Engineer: The target is a DUF6273 domain-containing protein: MSKILKSTTLGNVKNGGIFKALGKEFVKLDADEHGCLVLAKDIWTKMPFRDGDDPECPNDLRRSDVMKYLGNCLAEFTEKGTPLDTFIPFKIDLQDTTGQTEYGTVEYRIGLLTLRQYGKYWRLIPKVDTPWWLATPYGTPNCSPYTSNGNYVWYVYTDGSYGSYWYSNSYGVRPALYFPSTLWVSTEDEGKAGFSLANVPLDDLLAEIKSRAEE

The starting design is a 91-residue minibinder: MKKRNFLIKLKNPEELKKFYEEFKKLFEEGNKKEIRKLMKKHGSDPPNAPKYMLKLILNQLEFFAEMPEKPKGGEYEFYYSIPEEEIEEEE

A model of the two together, with the target as the first chain:
Amino acid sequence: MSKILKSTTLGNVKNGGIFKALGKEFVKLDADEHGCLVLAKDIWTKMPFRDGDDPECPNDLRRSDVMKYLGNCLAEFTEKGTPLDTFIPFKIDLQDTTGQTEYGTVEYRIGLLTLRQYGKYWRLIPKVDTPWWLATPYGTPNCSPYTSNGNYVWYVYTDGSYGSYWYSNSYGVRPALYFPSTLWVSTEDEGKAGFSLANVPLDDLLAEIKSRAEE
Amino acid sequence: MKKRNFLIKLKNPEELKKFYEEFKKLFEEGNKKEIRKLMKKHGSDPPNAPKYMLKLILNQLEFFAEMPEKPKGGEYEFYYSIPEEEIEEEE
């Protein structure tokens, strides 16, 4: 059976649906009146969250080398002709996991999922072979005196579990974005009678069935 | 600097929610003795920590208790350090 590529608007893609846009593949996570939250299907690069020797606030996304990299990615898209308005600004809450808000909430056109967002959407997110960074700091400098909590960033491991690790380790970058619901995208699974379970691990399917039964 | 390390280990999100609710109740009551007993059931023997540290622990529990379901693994291990000079004397 040949795969059929179909064009549609992103608003018509179901949550959990894989689509192609801008030469990349994404999973659609959610939609609201501002647009559609999406996550890169694949890792774009591996890098430290922040490089350098003993940097100040190394788990602060705003100062990270990851955000420098993502800014360059955005610039490359726009230099190749993608309108800037394709990338809807969205807020990233940098609250740490001890409740501190020292880093605040920031607005970017391309970023990372927070740990809280990962907890909300994890069933929709395909596993990858590389652990990948989240936006969420483990702690800010004042959250726990005499600890290295300010050096740790949360990440997702290859089995979908999450943990935290030192800012200078090299993990994957899996960008989160907001696209307009009117964005023209292509999909491979739209139009088939029923749906395909070929790319859904059995355990994930069973978890999804159980989750729906409990809602 | 001398530090006392301790941990809280919770098996799954349901245990986390139960622990959080009881910890919160005891914290609001100011019942530090019962907080220590509760923590000891789920980890190493904790020190008599000051209120500000118990508040940080409470906030962390709240963060994870308010998350939607945790994917695969489910276990929570929370590690803490406290300088020994900040450990309070028994009442």

How does it sit?

Analyst: Its third helix lays L56, Q60, F63 and F64 across the target, with F64 against target T97, L115, W154 and Y162. The following loop runs past target W122 and Y162, while binder P83 and E86 meet target Y146. All structures and binding outcomes here are computed predictions, not measurements.

Engineer: Binder Q60 rests against target T97 and T98. Is Q60N an improvement?

Analyst: No, predicted binding is worse, so Q60 stays. Asparagine hydrogen-bonds to target T97 and Y138, but the shorter side chain may cover the two threonines less well.

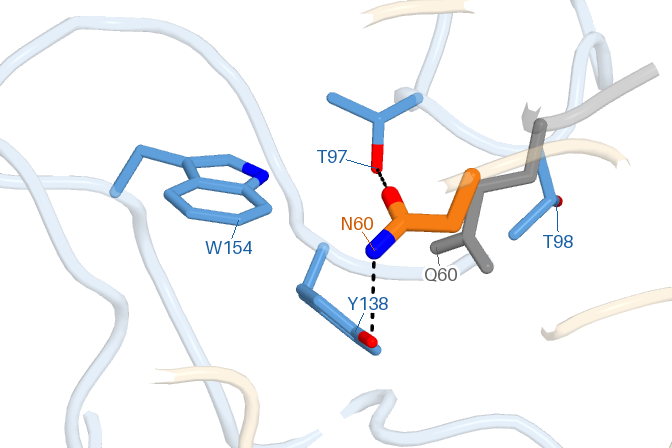
Q60N near target T97, T98, Y138 and W154, with the old side chain gray, the new one orange and target residues blue. Dashes in these pictures mark polar contacts in a single prediction; the text counts only contacts that most of the models share.

Engineer: Y52, in the same helix, only grazes target P145. Does Y52K make the association less stable?

Analyst: No, it is predicted to be far more stable, making this the best design so far. Lysine lies against target Y146. Binder L56 also gains contact with target T98, Q60 hydrogen-bonds to target Y138, and Y79 forms a backbone hydrogen bond with target T147. Replacing a bulky ring with a flexible chain may let this whole face settle better.

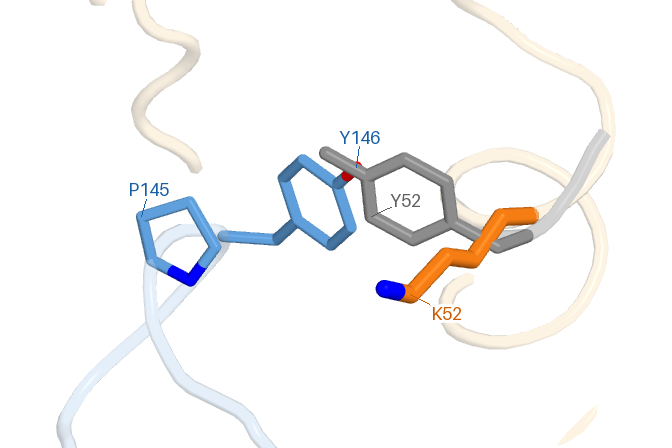
Y52K beside target P145 and Y146.

Engineer: Further along that helix, F63 touches target T97, L115 and R116. True or false: F63H boosts affinity.

Analyst: False; predicted affinity falls, and F63 remains. Histidine keeps the T97 contact and hydrogen-bonds to R116, and binder Q60 gains a bond to T97. These apparently cannot replace the nonpolar contact with L115.

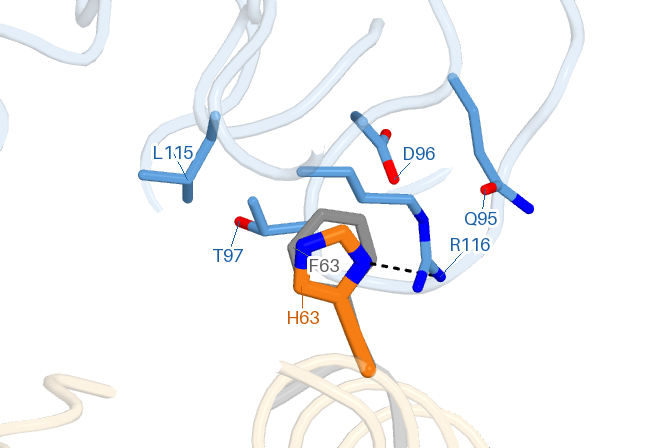
F63H among target T97, L115 and R116.

Engineer: The binder's loop residue E86 leans on target Y146 and hydrogen-bonds to it. How does binding shift, if at all, with E86F?

Analyst: Downward in the prediction, so the mutant is dropped. Phenylalanine touches target P145 and Y146, and binder P50 and I82 also reach Y146. Losing the glutamate's hydrogen bond may outweigh that packing, and the backbone bond between binder E69 and target W122 goes too.

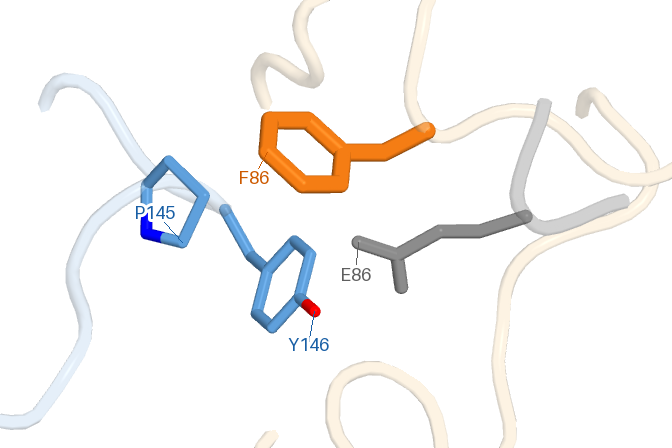
E86F beside target P145 and Y146.

Engineer: E69, in the loop after the third helix, has that bond to W122 and a salt bridge with target R123. Predict the consequence of E69A for engagement.

Analyst: Stronger engagement is expected, and E69A joins Y52K. Alanine nestles against target Y118, W122 and Y162. The loop rearranges: binder K70 trades packing on Y162 for a backbone-to-backbone hydrogen bond, K72 reaches target Y157, and P71 leaves W122. A methyl group probably suits this aromatic patch better than a charged side chain.

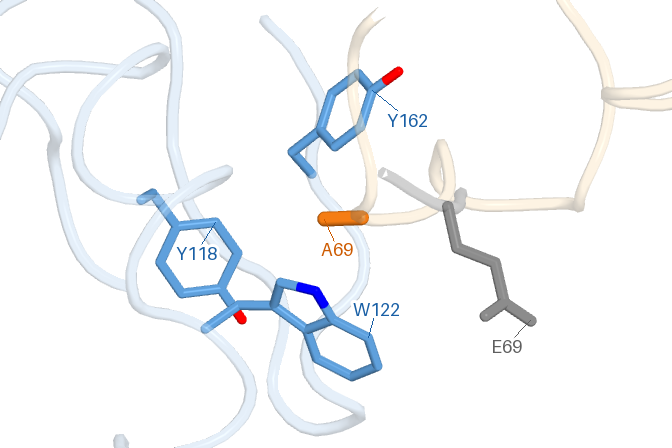
E69A with target Y118, W122 and Y162, the old binder overlaid on the new pose.

Engineer: M39, in the binder's second helix, has no lasting target contact. Does M39I improve binding?

Analyst: No, predicted binding is about the same, so M39 stays. Isoleucine makes no steady contact either, which may be why. Binder L56 loses a contact with target T147 at no apparent cost.

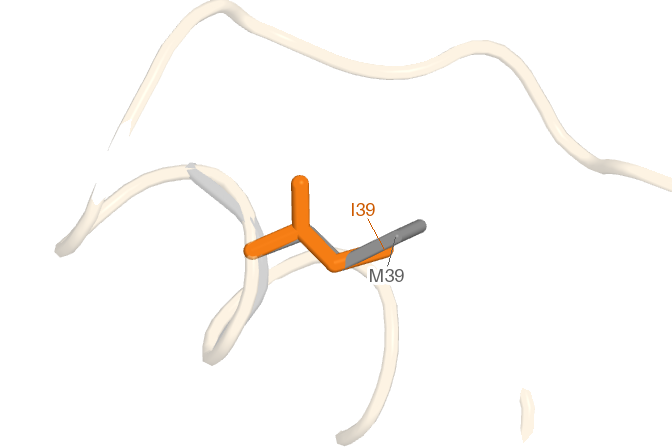
M39I, with no target residue near enough to draw.

Engineer: Binder F64 meets target T97, L115, W154 and Y162, and Y80, in the second strand, meets target T147. Does F64Q with Y80L destabilize the association?

Analyst: Yes, the modelled association is far less stable, and neither is kept. Glutamine offers a hydrogen bond to Y162 in place of the ring's broad packing, while leucine only brushes target Y146 and S148. Binder L56 and Y79 also lose hold of T147. Lost hydrophobic packing is a likely cause, but the two changes cannot be separated.

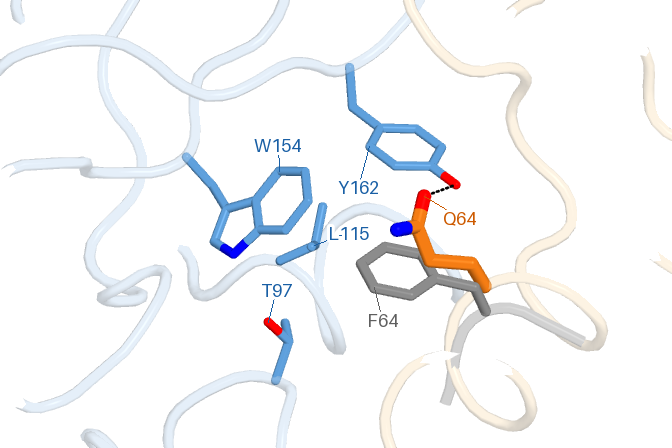
F64Q among target T97, L115, W154 and Y162.

Engineer: The binder's loop residue P68 sits on target G119, and second-strand E77 skims target Y138. True or false: P68F with E77Q raises affinity.

Analyst: False; computed affinity drops, so both are discarded. Phenylalanine makes only glancing contact with target G119, W122 and R123, glutamine finds no steady partner, and binder M67 leaves G119. Proline may help shape the loop, though E77Q could contribute.

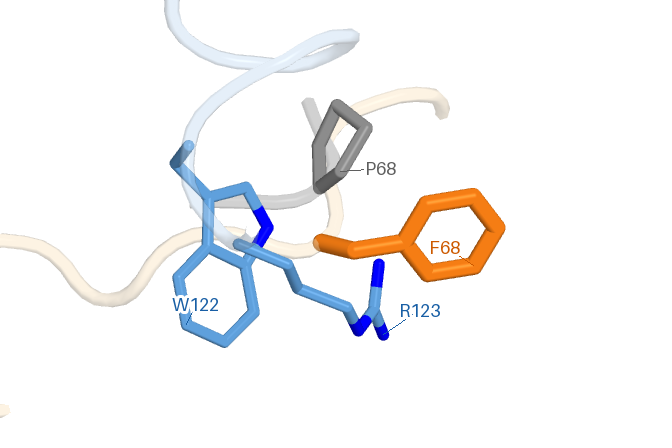
P68F near target W122 and R123, the old binder overlaid on the new pose.

Engineer: M53, in the binder's third helix, touches target Y146. Does binding shift with M53L?

Analyst: Not appreciably in the prediction, so M53 stays. Leucine also lies against Y146 and seems an adequate hydrophobic substitute, even though binder L56, Y79 and Y80 lose their contacts with target T147.

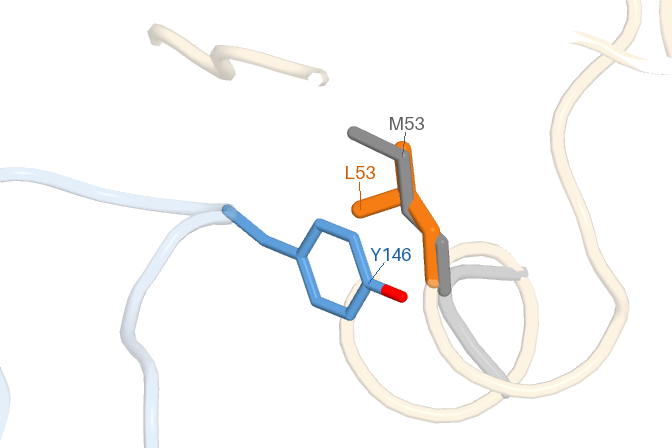
M53L beside target Y146.

Engineer: Back to binder F64, which spans target T97, L115, W154 and Y162. What does F64L do to engagement?

Analyst: It is predicted to weaken it, and F64 is retained. Leucine keeps W154 and Y162 but misses T97 and L115. Other contacts reshuffle, with binder A69 leaving target Y118 and K72 gaining target Y155. Being hydrophobic seems insufficient without the ring's reach.

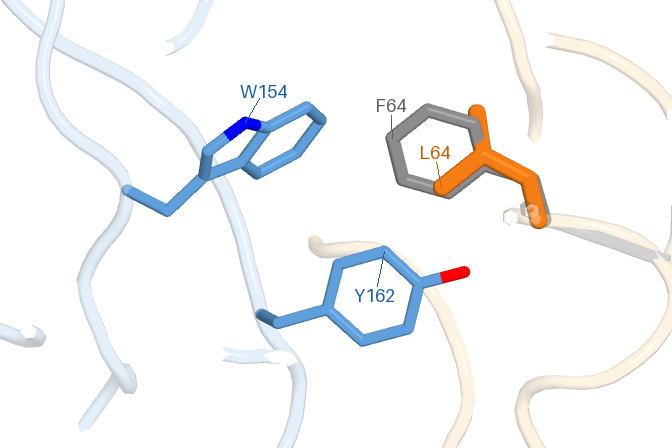
F64L with target W154 and Y162, the old binder overlaid on the new pose.

Engineer: In the binder's loop, K72 lies against target Y157 and pairs its backbone with that of target Y162. Is K72R an improvement?

Analyst: No, modelled binding is about level, so K72 remains. Arginine preserves both interactions and adds a hydrogen bond to Y157, which may gain little over bonding to water.

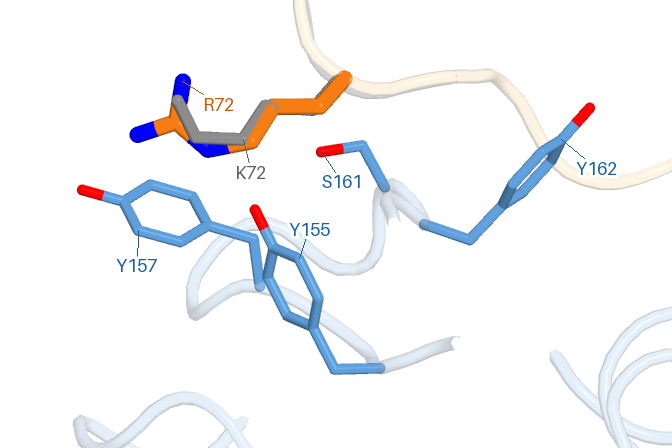
K72R near target Y155, Y157, S161 and Y162.

Engineer: M67, in that loop, touches target L115, G119 and Y162, and second-strand Y79 has a backbone bond with target T147. Does M67L with Y79P make the association less stable?

Analyst: No, predicted stability rises, and both enter the best design so far. Each new residue keeps its predecessor's contacts, while binder L56 loses T147, so contacts do not explain the gain. Leucine might fit more snugly or proline might stiffen the backbone, but neither can be credited alone.

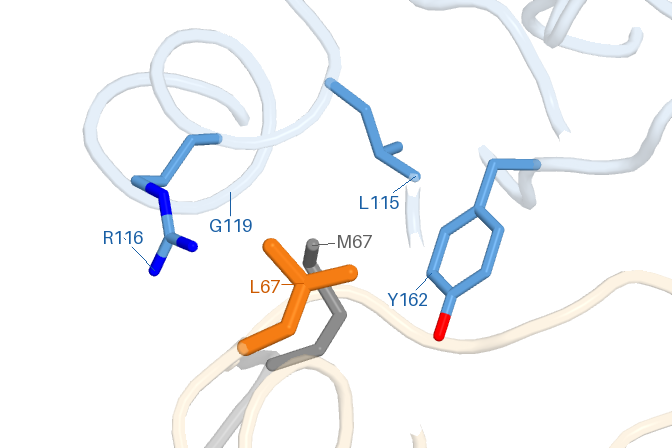
M67L among target L115, R116, G119 and Y162.

Engineer: Binder F63 still covers target T97, L115 and R116. True or false: F63N increases affinity.

Analyst: False; affinity is expected to fall, and F63 stays. Asparagine hydrogen-bonds to R116 and the backbone of T97. As with histidine, polar bonds seem a poor trade for the phenyl ring's packing.

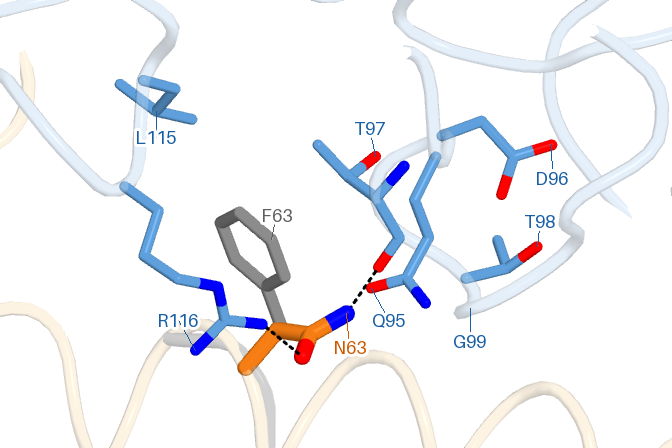
F63N with target T97, L115, R116 and their neighbours.

Engineer: Binder F63 and F64 share target T97 and L115, with F63 also on R116 and F64 on W154 and Y162. How does binding respond to F63L with F64Y?

Analyst: It shifts sharply downward in the prediction, and the mutant is dropped. Leucine keeps T97 and R116, and tyrosine keeps W154 and Y162, but neither touches L115. Binder N59 gains a bond to the backbone of target T98, while binder L67, A69 and P79 lose contacts. Leucine may be too short and tyrosine's hydroxyl awkward to accommodate, though their shares are unknown.

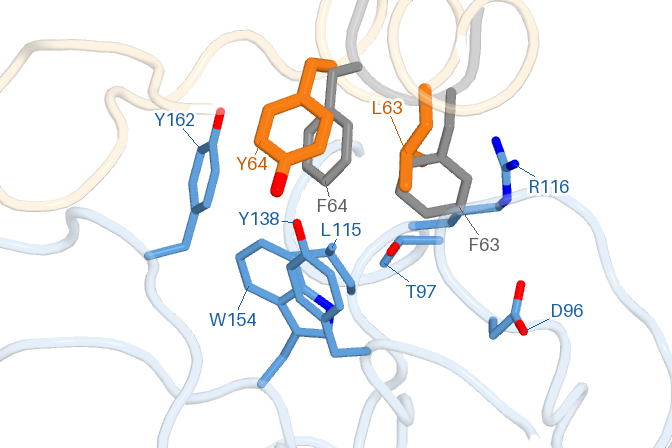
F63L and F64Y among target T97, L115, R116, W154 and Y162.

Engineer: Take F63 again, on target T97, L115 and R116, and binder K70, backbone-paired with target Y162. Predict the consequence of F63Q with K70N.

Analyst: Much weaker engagement is expected, so neither carries forward. Glutamine holds only T97. Asparagine touches target S161 and Y162 without the backbone bond, and binder Y80 leaves target T147. The lost ring packing, the lost pairing or both could be responsible.

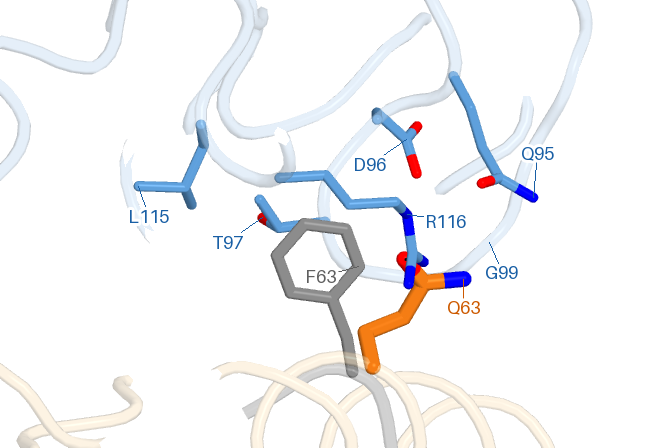
F63Q near target T97, L115 and R116.

Engineer: Binder M53 contacts target Y146, and A69 sits against target Y118, W122 and Y162. Does M53V with A69K improve binding?

Analyst: No, it is a large predicted regression, and both are set aside. Valine still touches Y146, but lysine gives up the aromatic patch and lies near the positively charged target R123. Binder K70 loses its backbone bond to Y162, and new hydrogen bonds from binder K52 and Q60 do not compensate. Since glutamate at 69 also trails alanine, size may matter as well as repulsion, though valine's effect is not isolated.

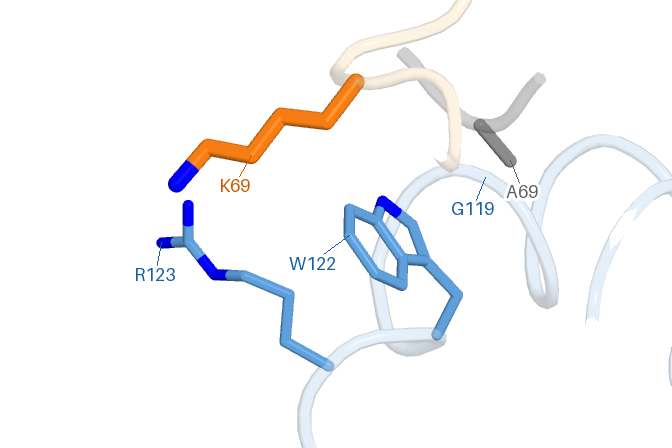
A69K near target G119, W122 and R123, the old binder overlaid on the new pose.

Engineer: Which design is best overall?

Analyst: The one carrying Y52K, M67L, E69A and Y79P. Its interface is confidently modelled, and its predicted binding is far better than the starting design's.

Its sequence is: MKKRNFLIKLKNPEELKKFYEEFKKLFEEGNKKEIRKLMKKHGSDPPNAPKKMLKLILNQLEFFAELPAKPKGGEYEFPYSIPEEEIEEEE

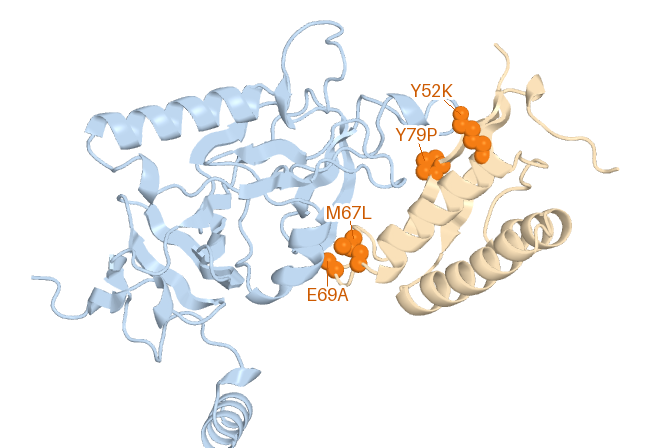
The final complex, with the target pale blue, the binder pale orange and side chains that differ from the start as orange spheres.

Engineer: What does this target want from a binder?

Analyst: The predictions favor phenylalanines at binder positions 63 and 64, covering target T97, L115, R116, W154 and Y162, with glutamine at 60 reaching target T97, T98 and Y138. In the loop, they favor a nonpolar side chain at 67, probably proline at 68, and a small alanine at 69, with the backbones of 70 and 72 bonded to target Y162. Around target Y146, they favor lysine over tyrosine at 52, aliphatic side chains at 53 and 56, and a hydrogen-bonding glutamate at 86, while the second strand makes backbone bonds with target Y146 and T147.

They disfavor smaller or more polar replacements for the two phenylalanines, and long, charged side chains at 69. An added side-chain hydrogen bond is not expected to repay the loss of that central packing.